# Editing a minibinder against a Helicobacter MaoC domain protein

A phenylalanine on a loop was the landmark of this site, with several side chains of the starting binder gathered around it. The target was a Helicobacter MaoC domain dehydratase (enoyl-CoA hydratase), possibly a single domain of the protein.

Target sequence: MLKTYRFADLFEGLEESFSLDLTPQHLQNFSALSGDHNPLHTDPTYAKEKGFKGCVVHGMLHSAYYSTLVGMHLPGKYALFQGIKVAFKNPLYAPANLRVWGKITHCNASFKTIEISAGIDALIGGGGGSYV

Starting binder: MPTLEEIKEEGEREAERLVEEFLEENPDVDPEDVLGSSHVREIDEDENEAYIRVAVEDDEDERVAPIHVRRRAQRVDDDGELYELPIELGVRQR

All structures and binding outcomes here were computed, not measured.

The 94-residue binder laid its second strand, Ala50 to Val56, between two target strands, while its first, third and fourth strands touched the landmark, target Phe111. Each mutant was made from the best design so far, called the parent.

## Mutant 1

With binder serine 37 to alanine and isoleucine 52 to phenylalanine, predicted binding was severely impaired. Ser37 had hydrogen-bonded to target Asn108, and Ile52 had nestled among target Tyr66, Val70, Phe81, Ile84 and Ile116. A ring may have overfilled that pocket, but no reliable placement of the binder emerged to show it. The parent stayed.

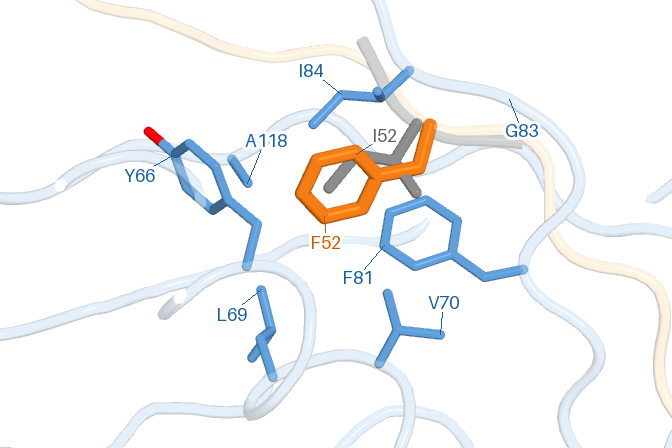
Isoleucine 52 to phenylalanine near target Tyr66, Val70 and Phe81, with the old side chain gray, the new one orange and target residues blue. Only one of the repeated predictions is pictured each time, with dashes for its possible hydrogen bonds; the text follows the consensus of the predictions, so the two can differ.

## Mutant 2

The model suggested that asparagine 48 to valine and alanine 50 to glutamate lowered affinity. The binder's loop residue 48 traded target Lys89 and Val132 for Ala87. Glu50 lost alanine's contacts with target Tyr66 and Ile84 and its backbone pairing with Ala118, perhaps because a long, charged side chain suited that tight, nonpolar spot poorly. Neither edit was kept.

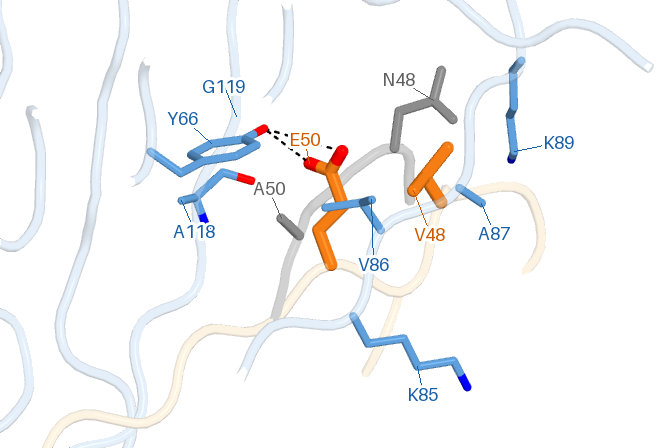
Alanine 50 to glutamate and asparagine 48 to valine, with target Tyr66, Val86, Ala87 and Lys89.

## Mutant 3

For leucine 35 to valine with isoleucine 87 to valine, the computed call was improved binding. On the binder's first strand, the shorter Val35 kept target Ser110 but released Phe111, which binder Val64 now touched. Binder Asp46 gained a backbone hydrogen bond to target Lys89. Position 87 had no lasting target contact either way, and neither edit could be credited alone. This became the parent.

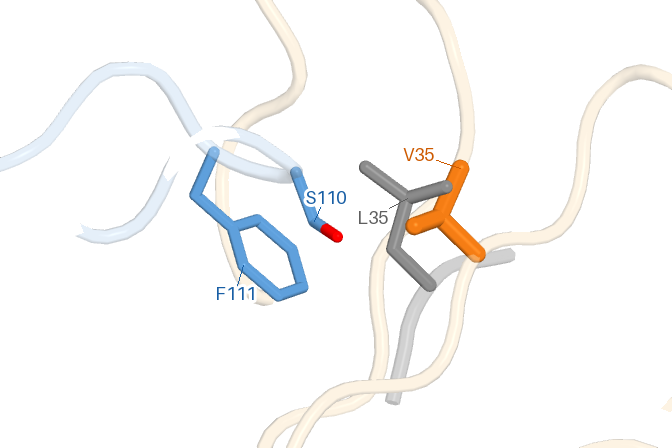
Leucine 35 to valine beside target Ser110 and Phe111.

## Mutant 4

Under glycine 36 to leucine and valine 64 to phenylalanine, modelled binding improved. Binder residue 36 only grazed target Ser110 before and after. Phe64 lay against target Phe111 as valine had, and binder Val35 now reached that ring too. Better nonpolar cover, or a first strand steadied by replacing glycine, may have helped. Both edits were carried forward.

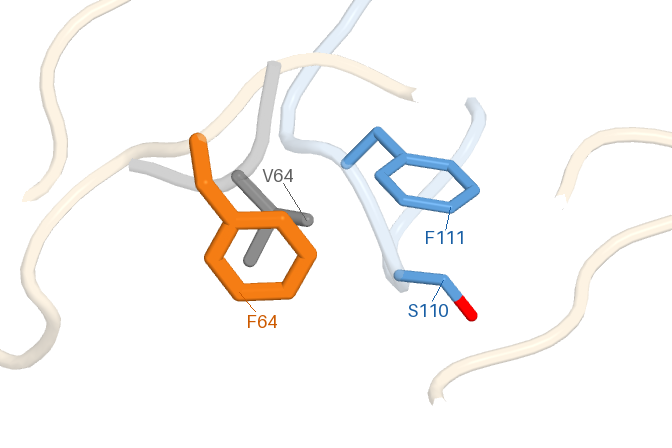
Valine 64 to phenylalanine with target Ser110 and Phe111.

## Mutant 5

Glutamate 47 to glycine and phenylalanine 64 back to valine raised the predicted affinity. Gly47 gave up glutamate's packing against target Ala87, while Val64 still met target Phe111, so that contact needed no ring. New hydrogen bonds joined binder Leu36's backbone to target Ser110 and binder Arg63 to the Phe111 backbone. A more flexible loop at 47 may have let the binder settle. This became the parent.

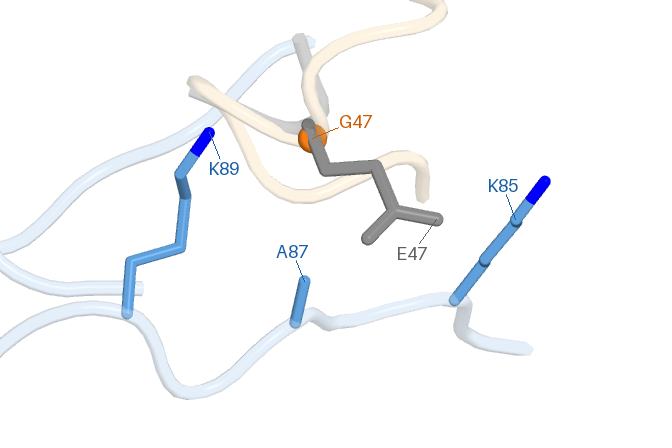
Glutamate 47 to glycine near target Lys85, Ala87 and Lys89.

## Mutant 6

Aspartate 59 to alanine with valine 64 to glycine was computed to weaken binding greatly. The binder's loop lost both Asp59's salt bridge to target Arg6 and Val64's nonpolar contact with target Phe111. Either loss could have mattered. The parent stayed.

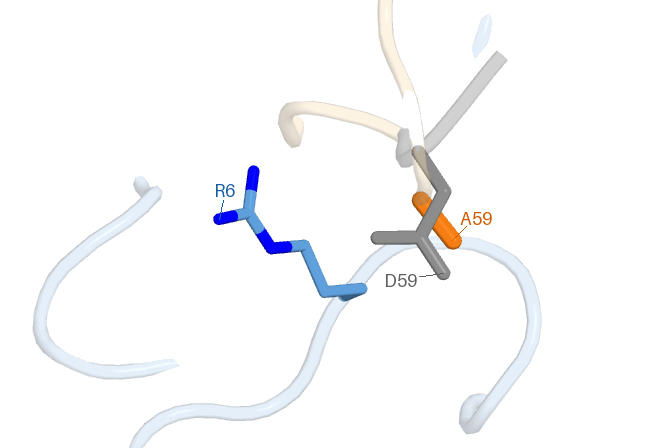
Aspartate 59 to alanine opposite target Arg6.

## Mutant 7

With glycine 47 back to glutamate and valine 56 to isoleucine, predicted binding was badly impaired. Glu47 touched target Ala87 again, and Ile56 kept valine's target neighbours, including Phe7, Leu10 and Pro75. However, binder Glu57 lost its salt bridge to target Arg6 and backbone pairing with Phe7, possibly displaced by the extra bulk next door. Both edits were dropped.

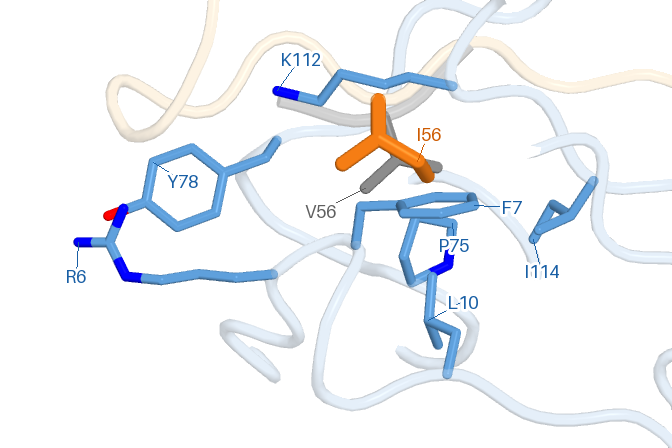
Valine 56 to isoleucine among target Phe7, Leu10, Pro75 and Ile114.

## Mutant 8

The model suggested that aspartate 58 to threonine and arginine 71 to serine left affinity far lower. Neutral Thr58 touched target Lys112 but lacked aspartate's salt bridge to it and contact with Phe7. Binder Arg71, on the third strand, had only brushed target Glu115, so the lost acid seemed the likelier cause. The parent stayed.

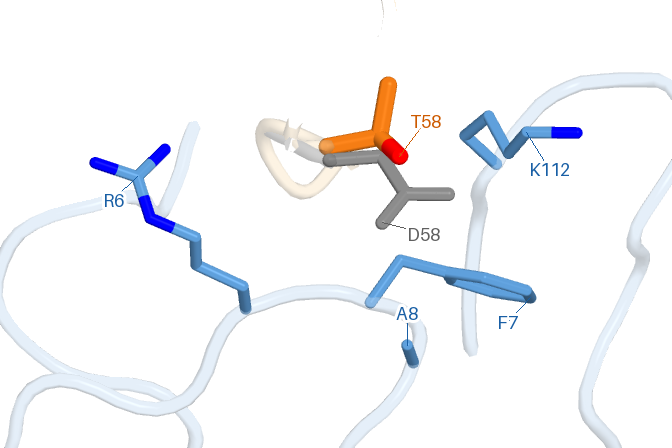
Aspartate 58 to threonine near target Phe7 and Lys112.

## Mutant 9

For leucine 36 to phenylalanine with arginine 63 to lysine, the computed call was weaker binding. Phe36 preserved the backbone bond to target Ser110. Lys63 kept the charge but lost arginine's hydrogen bond to target Phe111 and packing against Lys112, suggesting that the longer reach and guanidinium group mattered. Neither edit was kept.

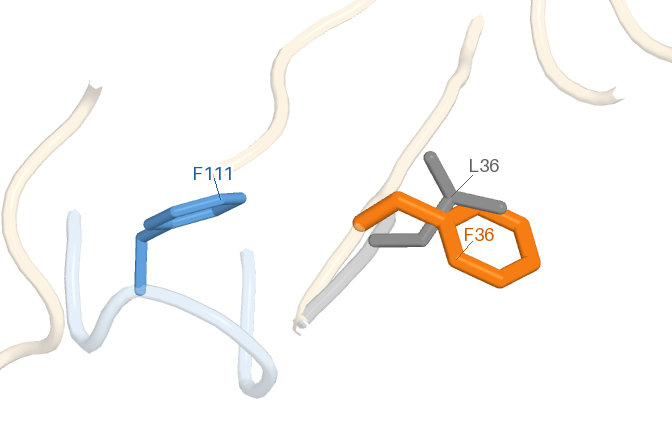
Leucine 36 to phenylalanine near target Phe111.

## Mutant 10

Under alanine 55 to phenylalanine and glutamate 57 to leucine, modelled binding suffered greatly. Phe55 added packing with target Leu80 and Thr113. Leu57 also touched Leu80, but lost the salt bridge to target Arg6 and backbone pairing with Phe7, while binder Val56 slipped off target Pro75. The added nonpolar contact apparently could not replace these anchors. The parent stayed.

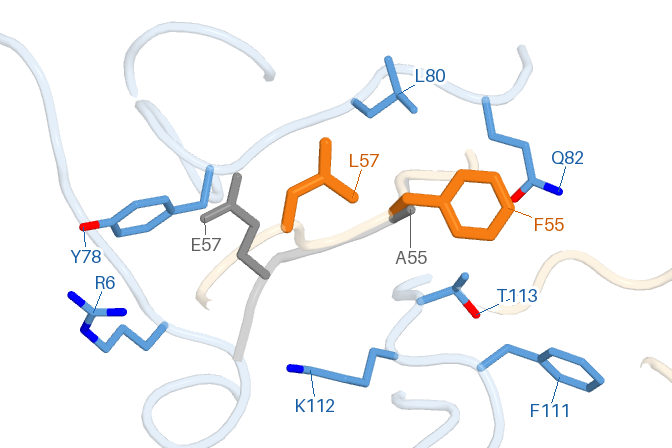
Alanine 55 to phenylalanine and glutamate 57 to leucine, with target Arg6, Tyr78, Leu80 and Thr113.

## Mutant 11

Valine 54 to leucine and valine 56 to phenylalanine lowered the predicted affinity. Leu54 retained target Val70, Pro75, Ala79 and Ile114, and Phe56 reached further, to target Tyr5 and Tyr78. Yet binder Glu57 lost its hold on target Arg6 and Phe7, as in mutant 7, again hinting at crowding. Both edits were dropped.

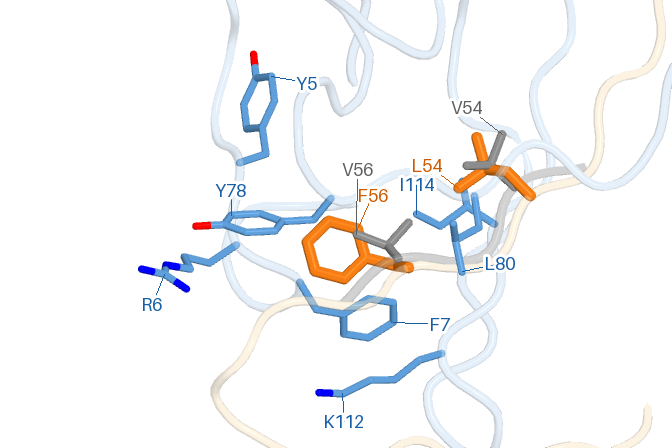
Valine 54 to leucine and valine 56 to phenylalanine, with target Tyr5, Phe7, Tyr78 and Ile114.

## Mutant 12

Alanine 50 to glycine with valine 64 to phenylalanine was computed to bind far more weakly. Gly50 lost target Tyr66 and the pairing with Ala118, and binder Glu49 left target Trp101 and Ser117, as though the strand's end had frayed. Phe64, which had touched target Phe111 in mutant 4, found no stable partner here. The parent stayed.

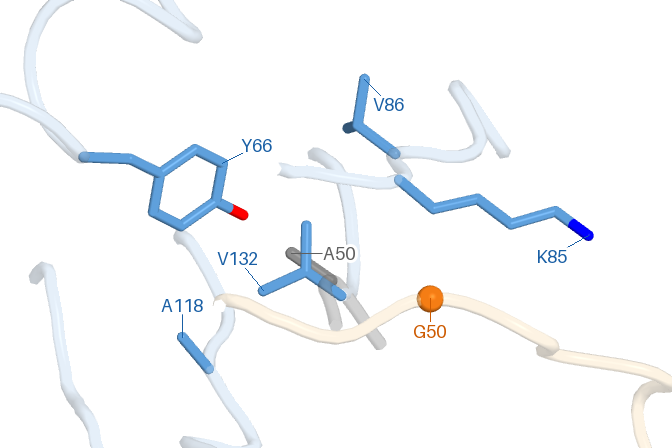
Alanine 50 to glycine near target Tyr66 and Ala118.

## Mutant 13

With histidine 39 to asparagine and aspartate 58 to glutamate, predicted binding was strongly impaired. In a binder loop, Asn39 kept the hydrogen bond to target His106 but not to Glu115. Glu58 bonded to the backbone of target Phe7 and Ala8 and lost the Lys112 salt bridge, suggesting that length mattered as well as charge. Neither edit was kept.

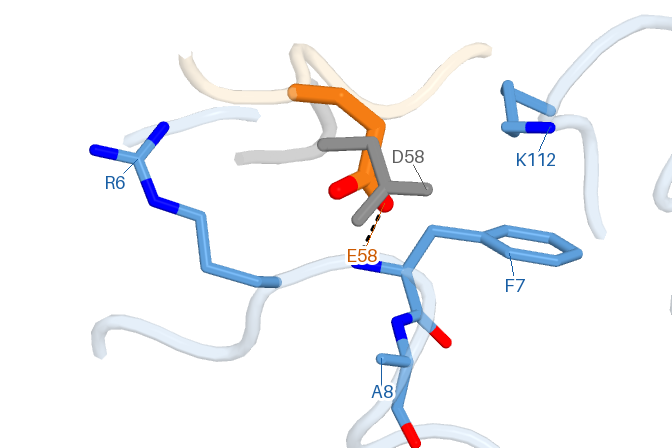
Aspartate 58 to glutamate with target Phe7, Ala8 and Lys112.

## Mutant 14

The model suggested that glycine 47 to proline and glutamate 88 to lysine left affinity much lower. Pro47, like glycine, scarcely met the target. On the binder's fourth strand, Lys88 swapped a hydrogen bond to target Asn108 for one to Thr113, and binder Leu36 and Arg63 lost their bonds to the Phe111 loop. Loop stiffening or charge reversal could have been responsible. The parent stayed.

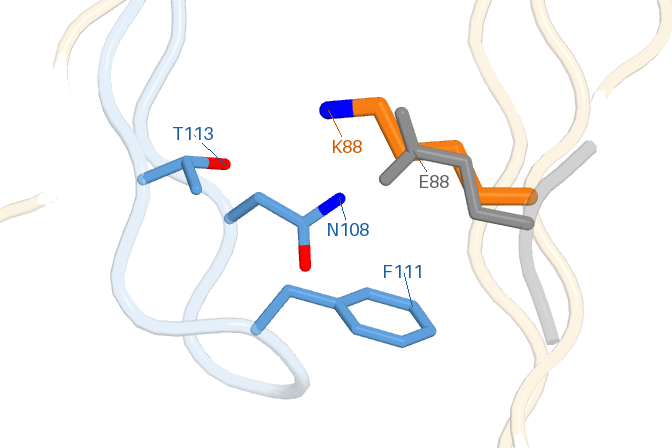
Glutamate 88 to lysine near target Asn108, Phe111 and Thr113.

## Mutant 15

For isoleucine 52 to alanine with valine 54 to tryptophan, the computed call was far weaker binding. Both original residues had packed into the target's nonpolar groove around Val70. Alanine probably left a cavity and tryptophan may not have fitted, though the binder's placement was too uncertain to tell. Both edits were dropped.

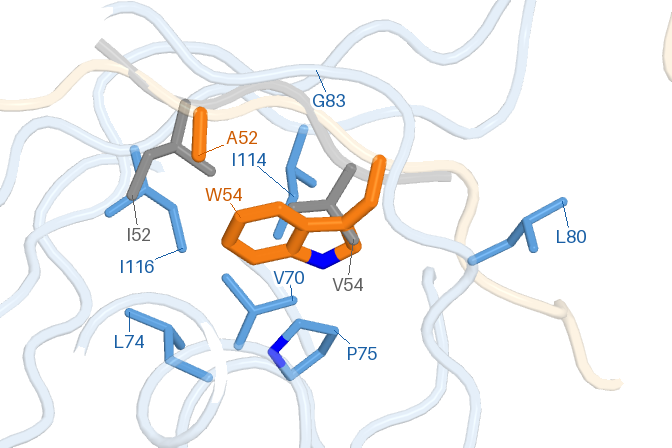
Isoleucine 52 to alanine and valine 54 to tryptophan, with target Val70, Pro75, Ile114 and Ile116.

## Mutant 16

Under tyrosine 51 to arginine and valine 56 to asparagine, modelled binding fell sharply. Arg51 lost tyrosine's hydrogen bond to target Glu115 and brought positive charge near target Lys85. Asn56 bonded to the backbone of target Tyr5 and Ala79 but lost Phe7 and Ile114, suggesting a poor match to that greasy pocket. The parent stayed.

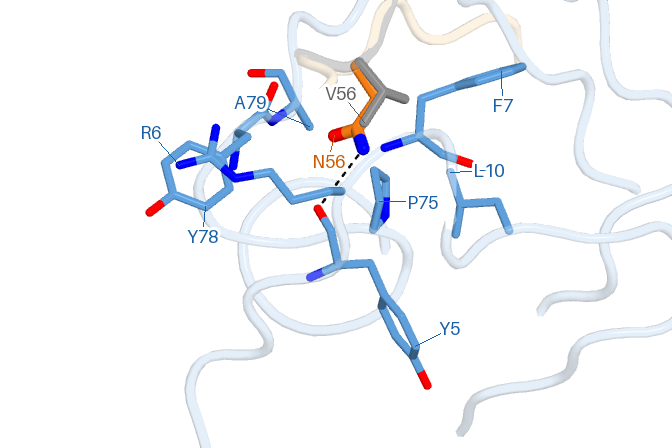
Valine 56 to asparagine among target Tyr5, Phe7, Leu10 and Ala79.

## What the target wanted

Mutant 5 was the best design, with a confidently modelled interface and predicted binding far better than the start. It carried leucine 35 to valine, glycine 36 to leucine, glutamate 47 to glycine and isoleucine 87 to valine.

Final binder: MPTLEEIKEEGEREAERLVEEFLEENPDVDPEDVVLSSHVREIDEDGNEAYIRVAVEDDEDERVAPIHVRRRAQRVDDDGELYELPVELGVRQR

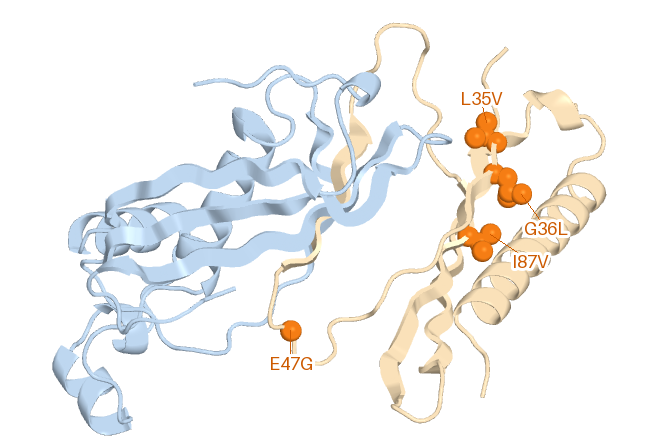
The whole final complex, with the target pale blue, the binder pale orange and side chains that differ from the start as orange spheres.

Because edits came in pairs, these preferences were inferences. The predictions favored an intact central binder strand, with small Ala50, aliphatic Ile52, Val54 and Val56 in the groove, and Tyr51 between target Lys85 and Glu115. They favored acids just beyond it: binder Glu57 and Asp59 facing target Arg6, and the short Asp58 facing target Lys112.

Around target Phe111, they favored compact nonpolar side chains at binder positions 35 and 64, with hydrogen bonds from binder Ser37, Arg63, Glu88 and the Leu36 backbone. Binder His39 linked target His106 and Glu115, and flexible glycine suited binder position 47.

The predictions argued against enlarging or shrinking the groove residues, putting polar groups in their place, removing the loop acids or placing positive charge beside target Lys85, even when such edits added contacts.